**Walking a two-helix minibinder across a helical face, one mutant at a time**

The target was the GatB/Yqey domain protein from Acidobacteriaceae, and the binder was a 77-residue minibinder.

Target sequence: MSEPGALETLISQQIVTAMKAHDADRTGALRLIKNALKNKSIEKRAPLTQAEGEQTLASMIKQRRDSIEQFSKGNRPDLVAKEQAEIVIIEEFLPKALDEAGLAALVSEALAELEGSLGHKPTQKEIGPAMKAVQGKLQAASLRADGRAVSELVKKALAG

Starting binder sequence: SREERIRLFFAELFRAPEAFFALFDEFFDRLEERAPGGDGDAYQFIQNARRRFQIFFIDVTQALRAAQDRFLRRARR

Every structure and every verdict on binding here was computed, and none has been tested at the bench.

1. The first mutant carried L8F + E18D + Q54R, and its predicted interface was likely equal to that of the reference, which at this point was the starting design. Positions 8 and 18 sit on the binder's first helix, 54 on its second. F8 kept L8's contacts with target F71 and G74 and added Q70 and R76. D18 still touched L32 but lost E18's salt bridge to R64. R54 went beyond Q54's contact with I42, hydrogen bonding to N35 and N39 and reaching K38. Gains and losses may have offset each other. The reference stayed as it was.

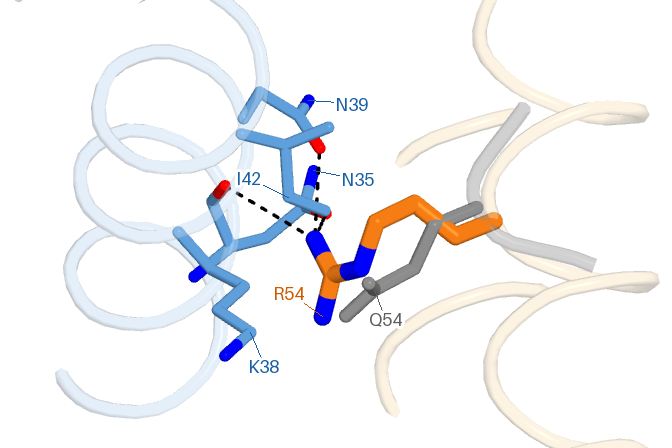
Close-up of Q54R, with the old side chain gray, the new one orange and target residues N35, K38, N39 and I42 blue. In every panel, a dashed line is a polar contact in that particular model; the text counts only contacts that most of the models share.

2. Next came E18D + F21R + F57Y. Had this mutant been adopted, the target would, by prediction, have been held more weakly, so it was dropped. In the reference, E18 touched L32 and paired with R64, while F21 (first helix) and F57 (second helix) both lay against N35. The mutant's placement on the target was not predicted reliably, so its new contacts can't be read. F21R did put a positive charge where an aromatic ring had been, which may have hurt, but the three edits can't be separated.

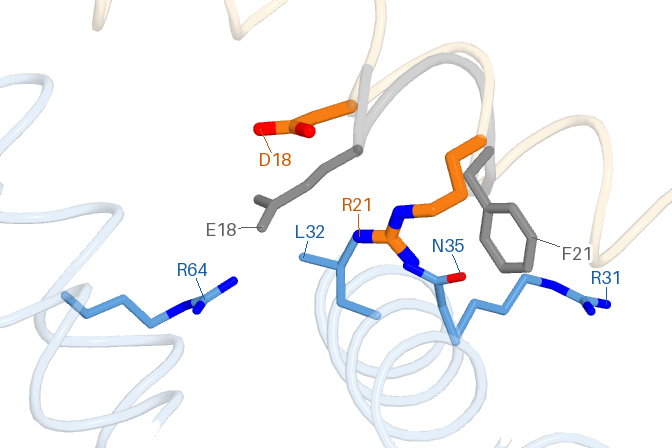
Close-up of F21R and E18D, the mutant laid onto the earlier design's pose, with target residues L32, N35, R31 and R64.

3. The third mutant had a single edit, A22V, and it was expected to show stronger binding than the reference. Position 22 is on the first helix. A22 rested on target R31; V22 kept that contact and added L32. Valine is larger and greasier than alanine, so the likely reason is a better nonpolar contact with L32. A22V was carried forward, and this mutant became the reference.

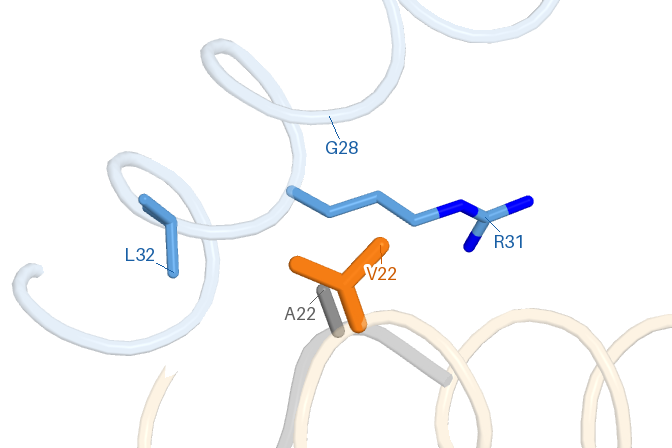
Close-up of A22V, with target residues G28, R31 and L32.

4. Then V22F + R51L + Q54L were tried together. The bottom line was much poorer predicted binding, and the reference was kept. V22 had been touching R31 and L32. On the second helix, R51 lay against I42 and Q54 hydrogen bonded to N35 and N39. No dependable pose came out for the mutant. Leucine's side chain cannot hydrogen bond, so losing Q54's bonds to the two asparagines may have contributed. The larger ring at 22 and the lost arginine remain equally open suspects.

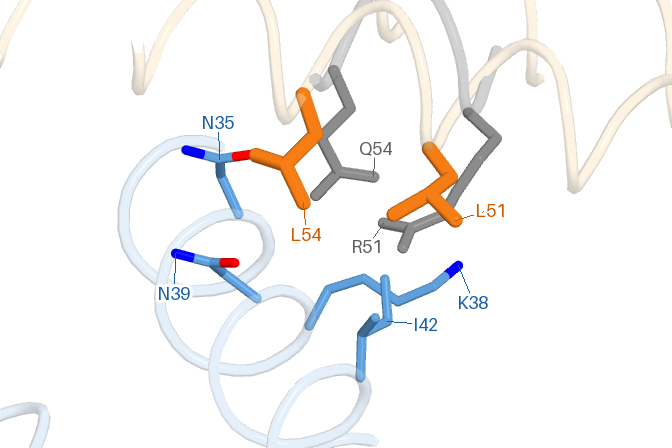
Close-up of Q54L and R51L, with target residues N35, K38, N39 and I42.

5. The mutant with E4R + R7K + D29E was predicted to engage the target far less tightly than the reference did, and it was set aside. All three positions are on the first helix. E4 sat at the fringe of Q70 and K73, R7 lay against Q70, and D29 formed salt bridges with R31 and K34. Where the mutant would sit was left unsettled. E4R placed a positive charge near K73, a plausible source of repulsion. R7K and D29E kept their charges, yet neither can be cleared.

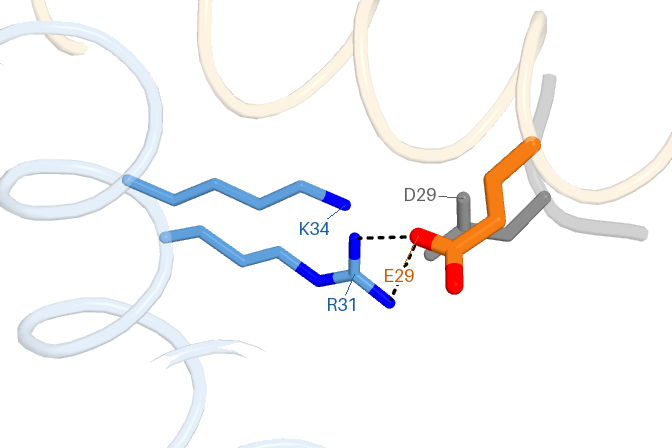
Close-up of D29E, with target residues R31 and K34.

6. D29R was tried alone, and it was predicted to make binding far weaker, so the reference held. D29 had been paired with two positively charged target residues, R31 and K34. The predicted pose was again unreliable, but the chemistry is simple: arginine in place of aspartate most likely turned attraction into repulsion. Here there was only one edit to blame.

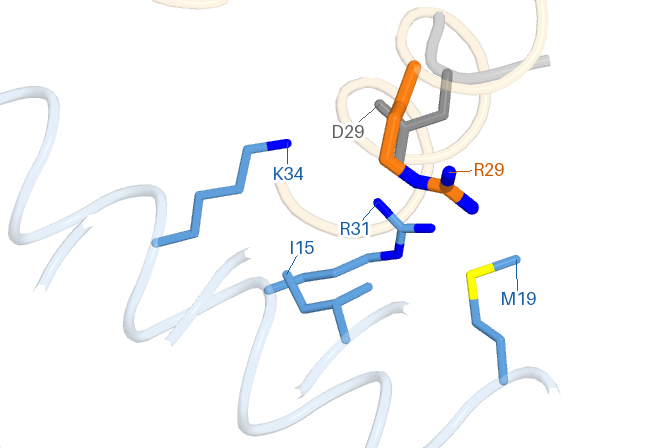
Close-up of D29R, the mutant laid onto the earlier design's pose, with target residues I15, M19, R31 and K34.

7. E18M + D25Y + E26D followed, all on the first helix. The predicted interface was likely far worse than that of the reference, which was retained. E18 had touched L32 and paired with R64, D25 had bridged R31 and K34, and E26 had rested on R31. The mutant's pose could not be trusted. Two of the edits removed negative charges facing basic target residues, which probably mattered, though the trial doesn't say which of the three did the damage.

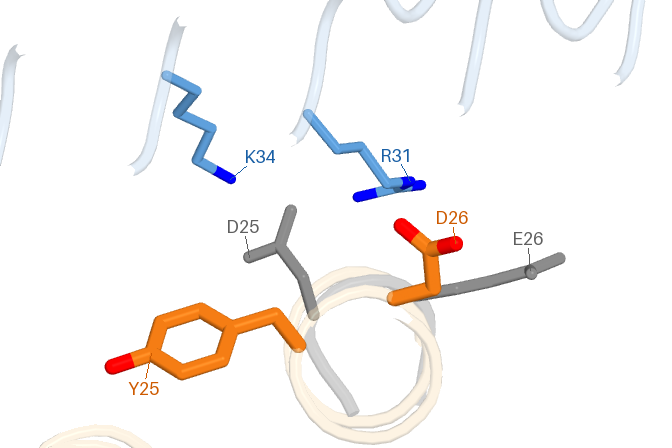
Close-up of D25Y and E26D, the mutant laid onto the earlier design's pose, with target residues R31 and K34.

8. R15G was another single edit. Had it been adopted, the target would, by prediction, have been held much more weakly, and it was rejected. R15, on the first helix, formed salt bridges with target E83 and E86, even with the like charges of R64 and K82 nearby. G15 made no lasting contact, and the whole binder was modelled in a different pose. Glycine has no charged side chain to offer the two glutamates, which is the likely reason.

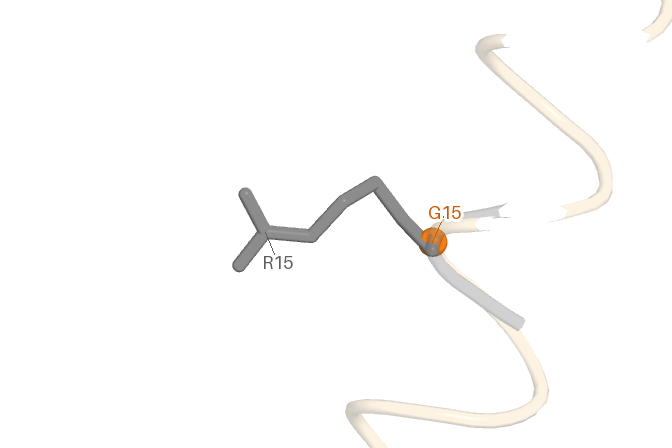
Close-up of R15G, the old binder laid onto the new pose, with no target residue close enough to be drawn.

9. The mutant E18Y + F21L + Q54M was expected to show weaker binding than the reference, so nothing changed. Y18 kept the contact with L32 but lost the salt bridge to R64. L21 stayed against N35. M54 touched N35 and K38 but gave up Q54's hydrogen bonds to N35 and N39, and V22 lost its contact with R31. The loss of polar partners at 18 and 54 fits the result, without dividing the blame.

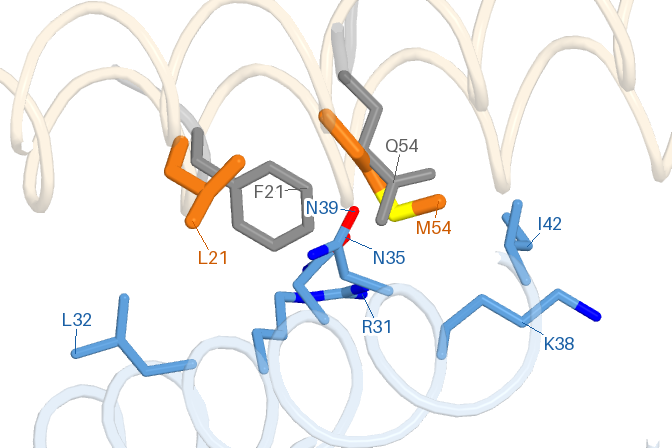
Close-up of Q54M and F21L, with target residues R31, L32, N35, K38, N39 and I42.

10. E18Q came next, on its own. The bottom line was improved predicted binding, and the edit was carried into a new reference. Q18 kept E18's contact with L32 and exchanged the salt bridge with R64 for a hydrogen bond. Elsewhere, A11 gained S67 and R15 gained F71, while V22 lost R31 and D29 lost its bridge to K34. With contacts moving both ways, they don't clearly explain the gain.

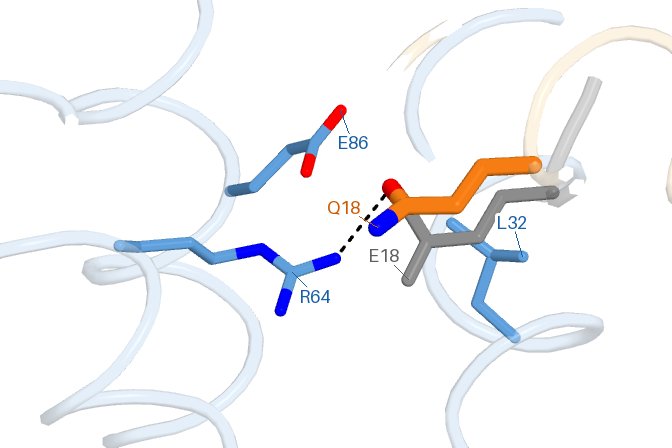
Close-up of E18Q, with target residues L32, R64 and E86.

11. The mutant with F14R + R51H + R70E was predicted to engage the target more tightly than the reference did, and it took over as the reference. F14, on the first helix, had no steady target contact; R14 only grazed Q63 and S67. On the second helix, H51 kept R51's contact with I42 but not its hydrogen bond to N39. Position 70 touched nothing before or after. V22 regained R31, and Q18 lost its bond to R64. The contacts don't show which edit helped.

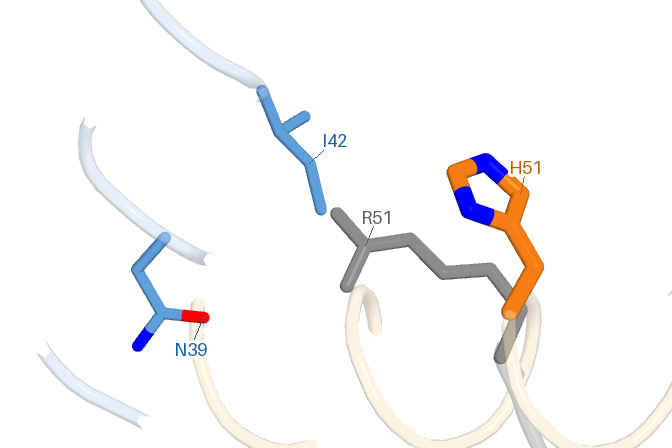
Close-up of R51H, with target residues N39 and I42.

12. L8K + E12K + H51N was predicted to make binding no different, and the reference stayed put. K8 kept F71 but lost Q70. K12 also kept F71, but lost L79 and swapped E12's salt bridge with R76 for a like charge beside it. N51 no longer reached I42. These look like losses, and the contacts don't explain why the mutant held level.

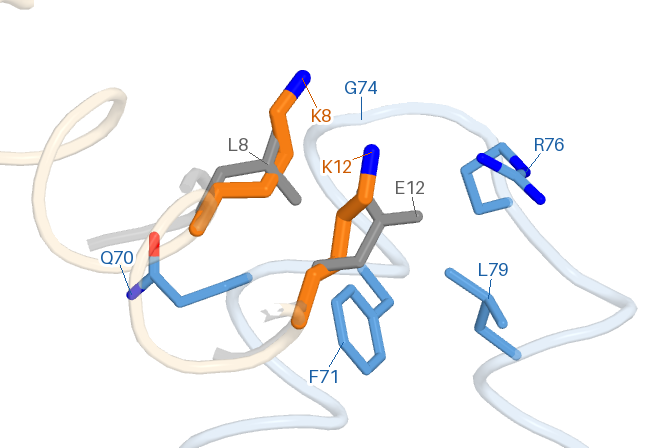
Close-up of E12K and L8K, with target residues Q70, F71, G74, R76 and L79.

13. Then came Q18H + E26F + Q54L. The predicted interface was likely far worse than that of the reference, which was kept. Q18 had touched L32, E26 had only skimmed R31, and Q54 had hydrogen bonded to N35 and N39 while touching K38 and I42. The mutant had no trustworthy pose. Leucine at 54 again removed the means to bond with the asparagines, a likely contributor among three edits.

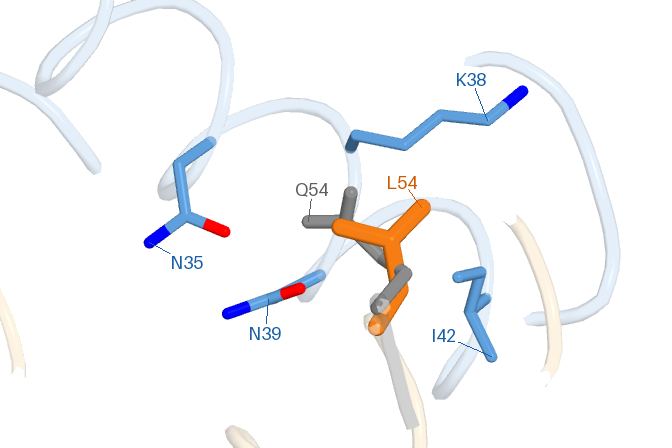
Close-up of Q54L, with target residues N35, K38, N39 and I42.

14. E26H was tried alone. Had it been adopted, the target would, by prediction, have been held about equally tightly, so the reference didn't move. E26 had only light contact with R31, and H26 had only light contact with R31 and M19. A side chain at the margin probably had little to lose.

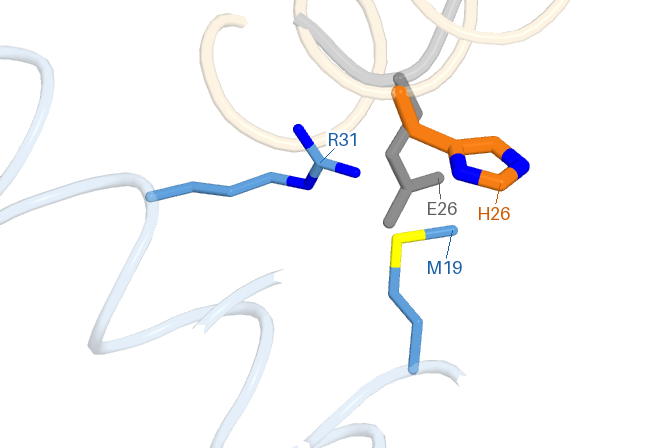
Close-up of E26H, with target residues M19 and R31.

15. F21A was expected to show binding on par with the reference, and it wasn't adopted. F21 had lain against N35, whereas A21 scarcely reached it. Q18 picked up a hydrogen bond to Q63, while E12 lost L79 and R15 lost F71. The aromatic bulk at 21 was apparently not essential.

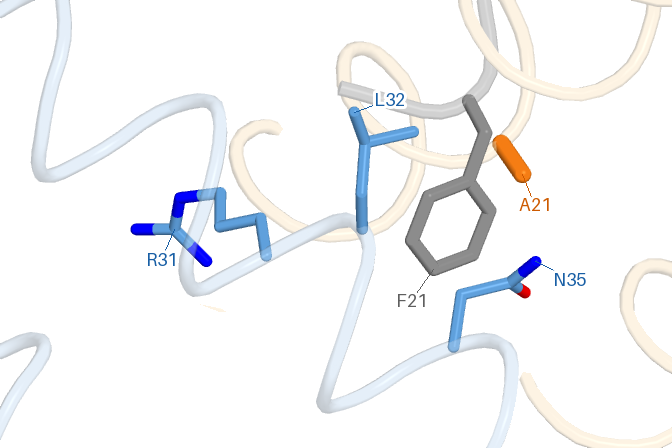
Close-up of F21A, with target residues R31, L32 and N35.

16. A42L, on the second helix, left predicted binding essentially unaffected, and the reference stood. Neither alanine nor leucine made steady contact with the target here, which fits the flat result.

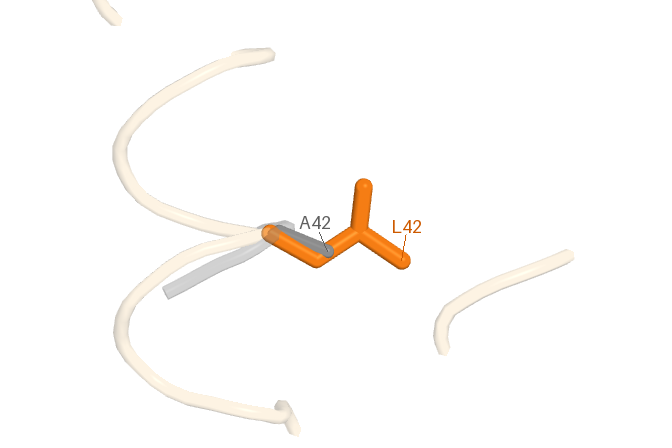
Close-up of A42L, with no target residue close enough to be drawn.

The best design was therefore the mutant from the eleventh trial, carrying A22V + E18Q + F14R + R51H + R70E. It was predicted to bind far better than the starting design, with a confidently modelled interface.

Final binder sequence: SREERIRLFFAELRRAPQAFFVLFDEFFDRLEERAPGGDGDAYQFIQNARHRFQIFFIDVTQALRAAQDEFLRRARR

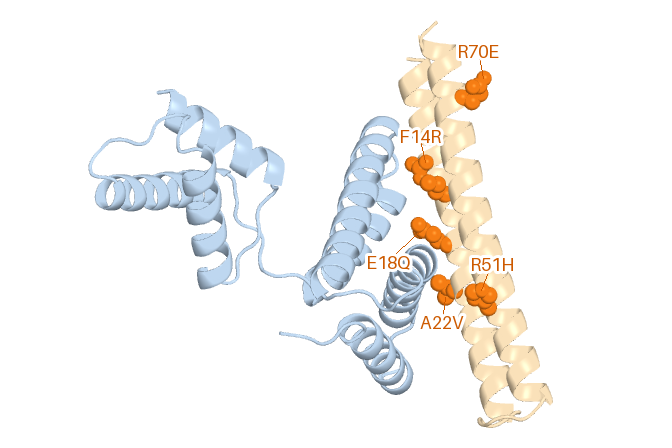
The whole final complex, target pale blue and binder pale orange, with the side chains that differ from the start shown as orange spheres.

So what does this target want from a binder? The predictions favor a first helix that matches its charges. Position 15 needs a positive side chain for E83 and E86; R15G failed badly by itself. Position 29 needs a negative one near R31 and K34; D29R failed just as badly, and whether glutamate could serve is unresolved. D25 faces the same basic pair and is best left acidic, though its replacement was tested only in company.

Between those charges, position 22 favors a modest nonpolar side chain: valine beat alanine, while phenylalanine appeared only in a failed triple. Position 18 favors glutamine, which touches L32 without needing a lasting bond to R64. On the second helix, position 54 seems to want a side chain that can hydrogen bond to N35 and N39. Glutamine did so, arginine held level in company, and every mutant with leucine or methionine there lost ground, always alongside other edits.

Positions 21, 26 and 42 tolerated the single edits tried, so they offer freedom rather than leverage. What the predictions most clearly advise against is reversing the charge at 29 or emptying position 15.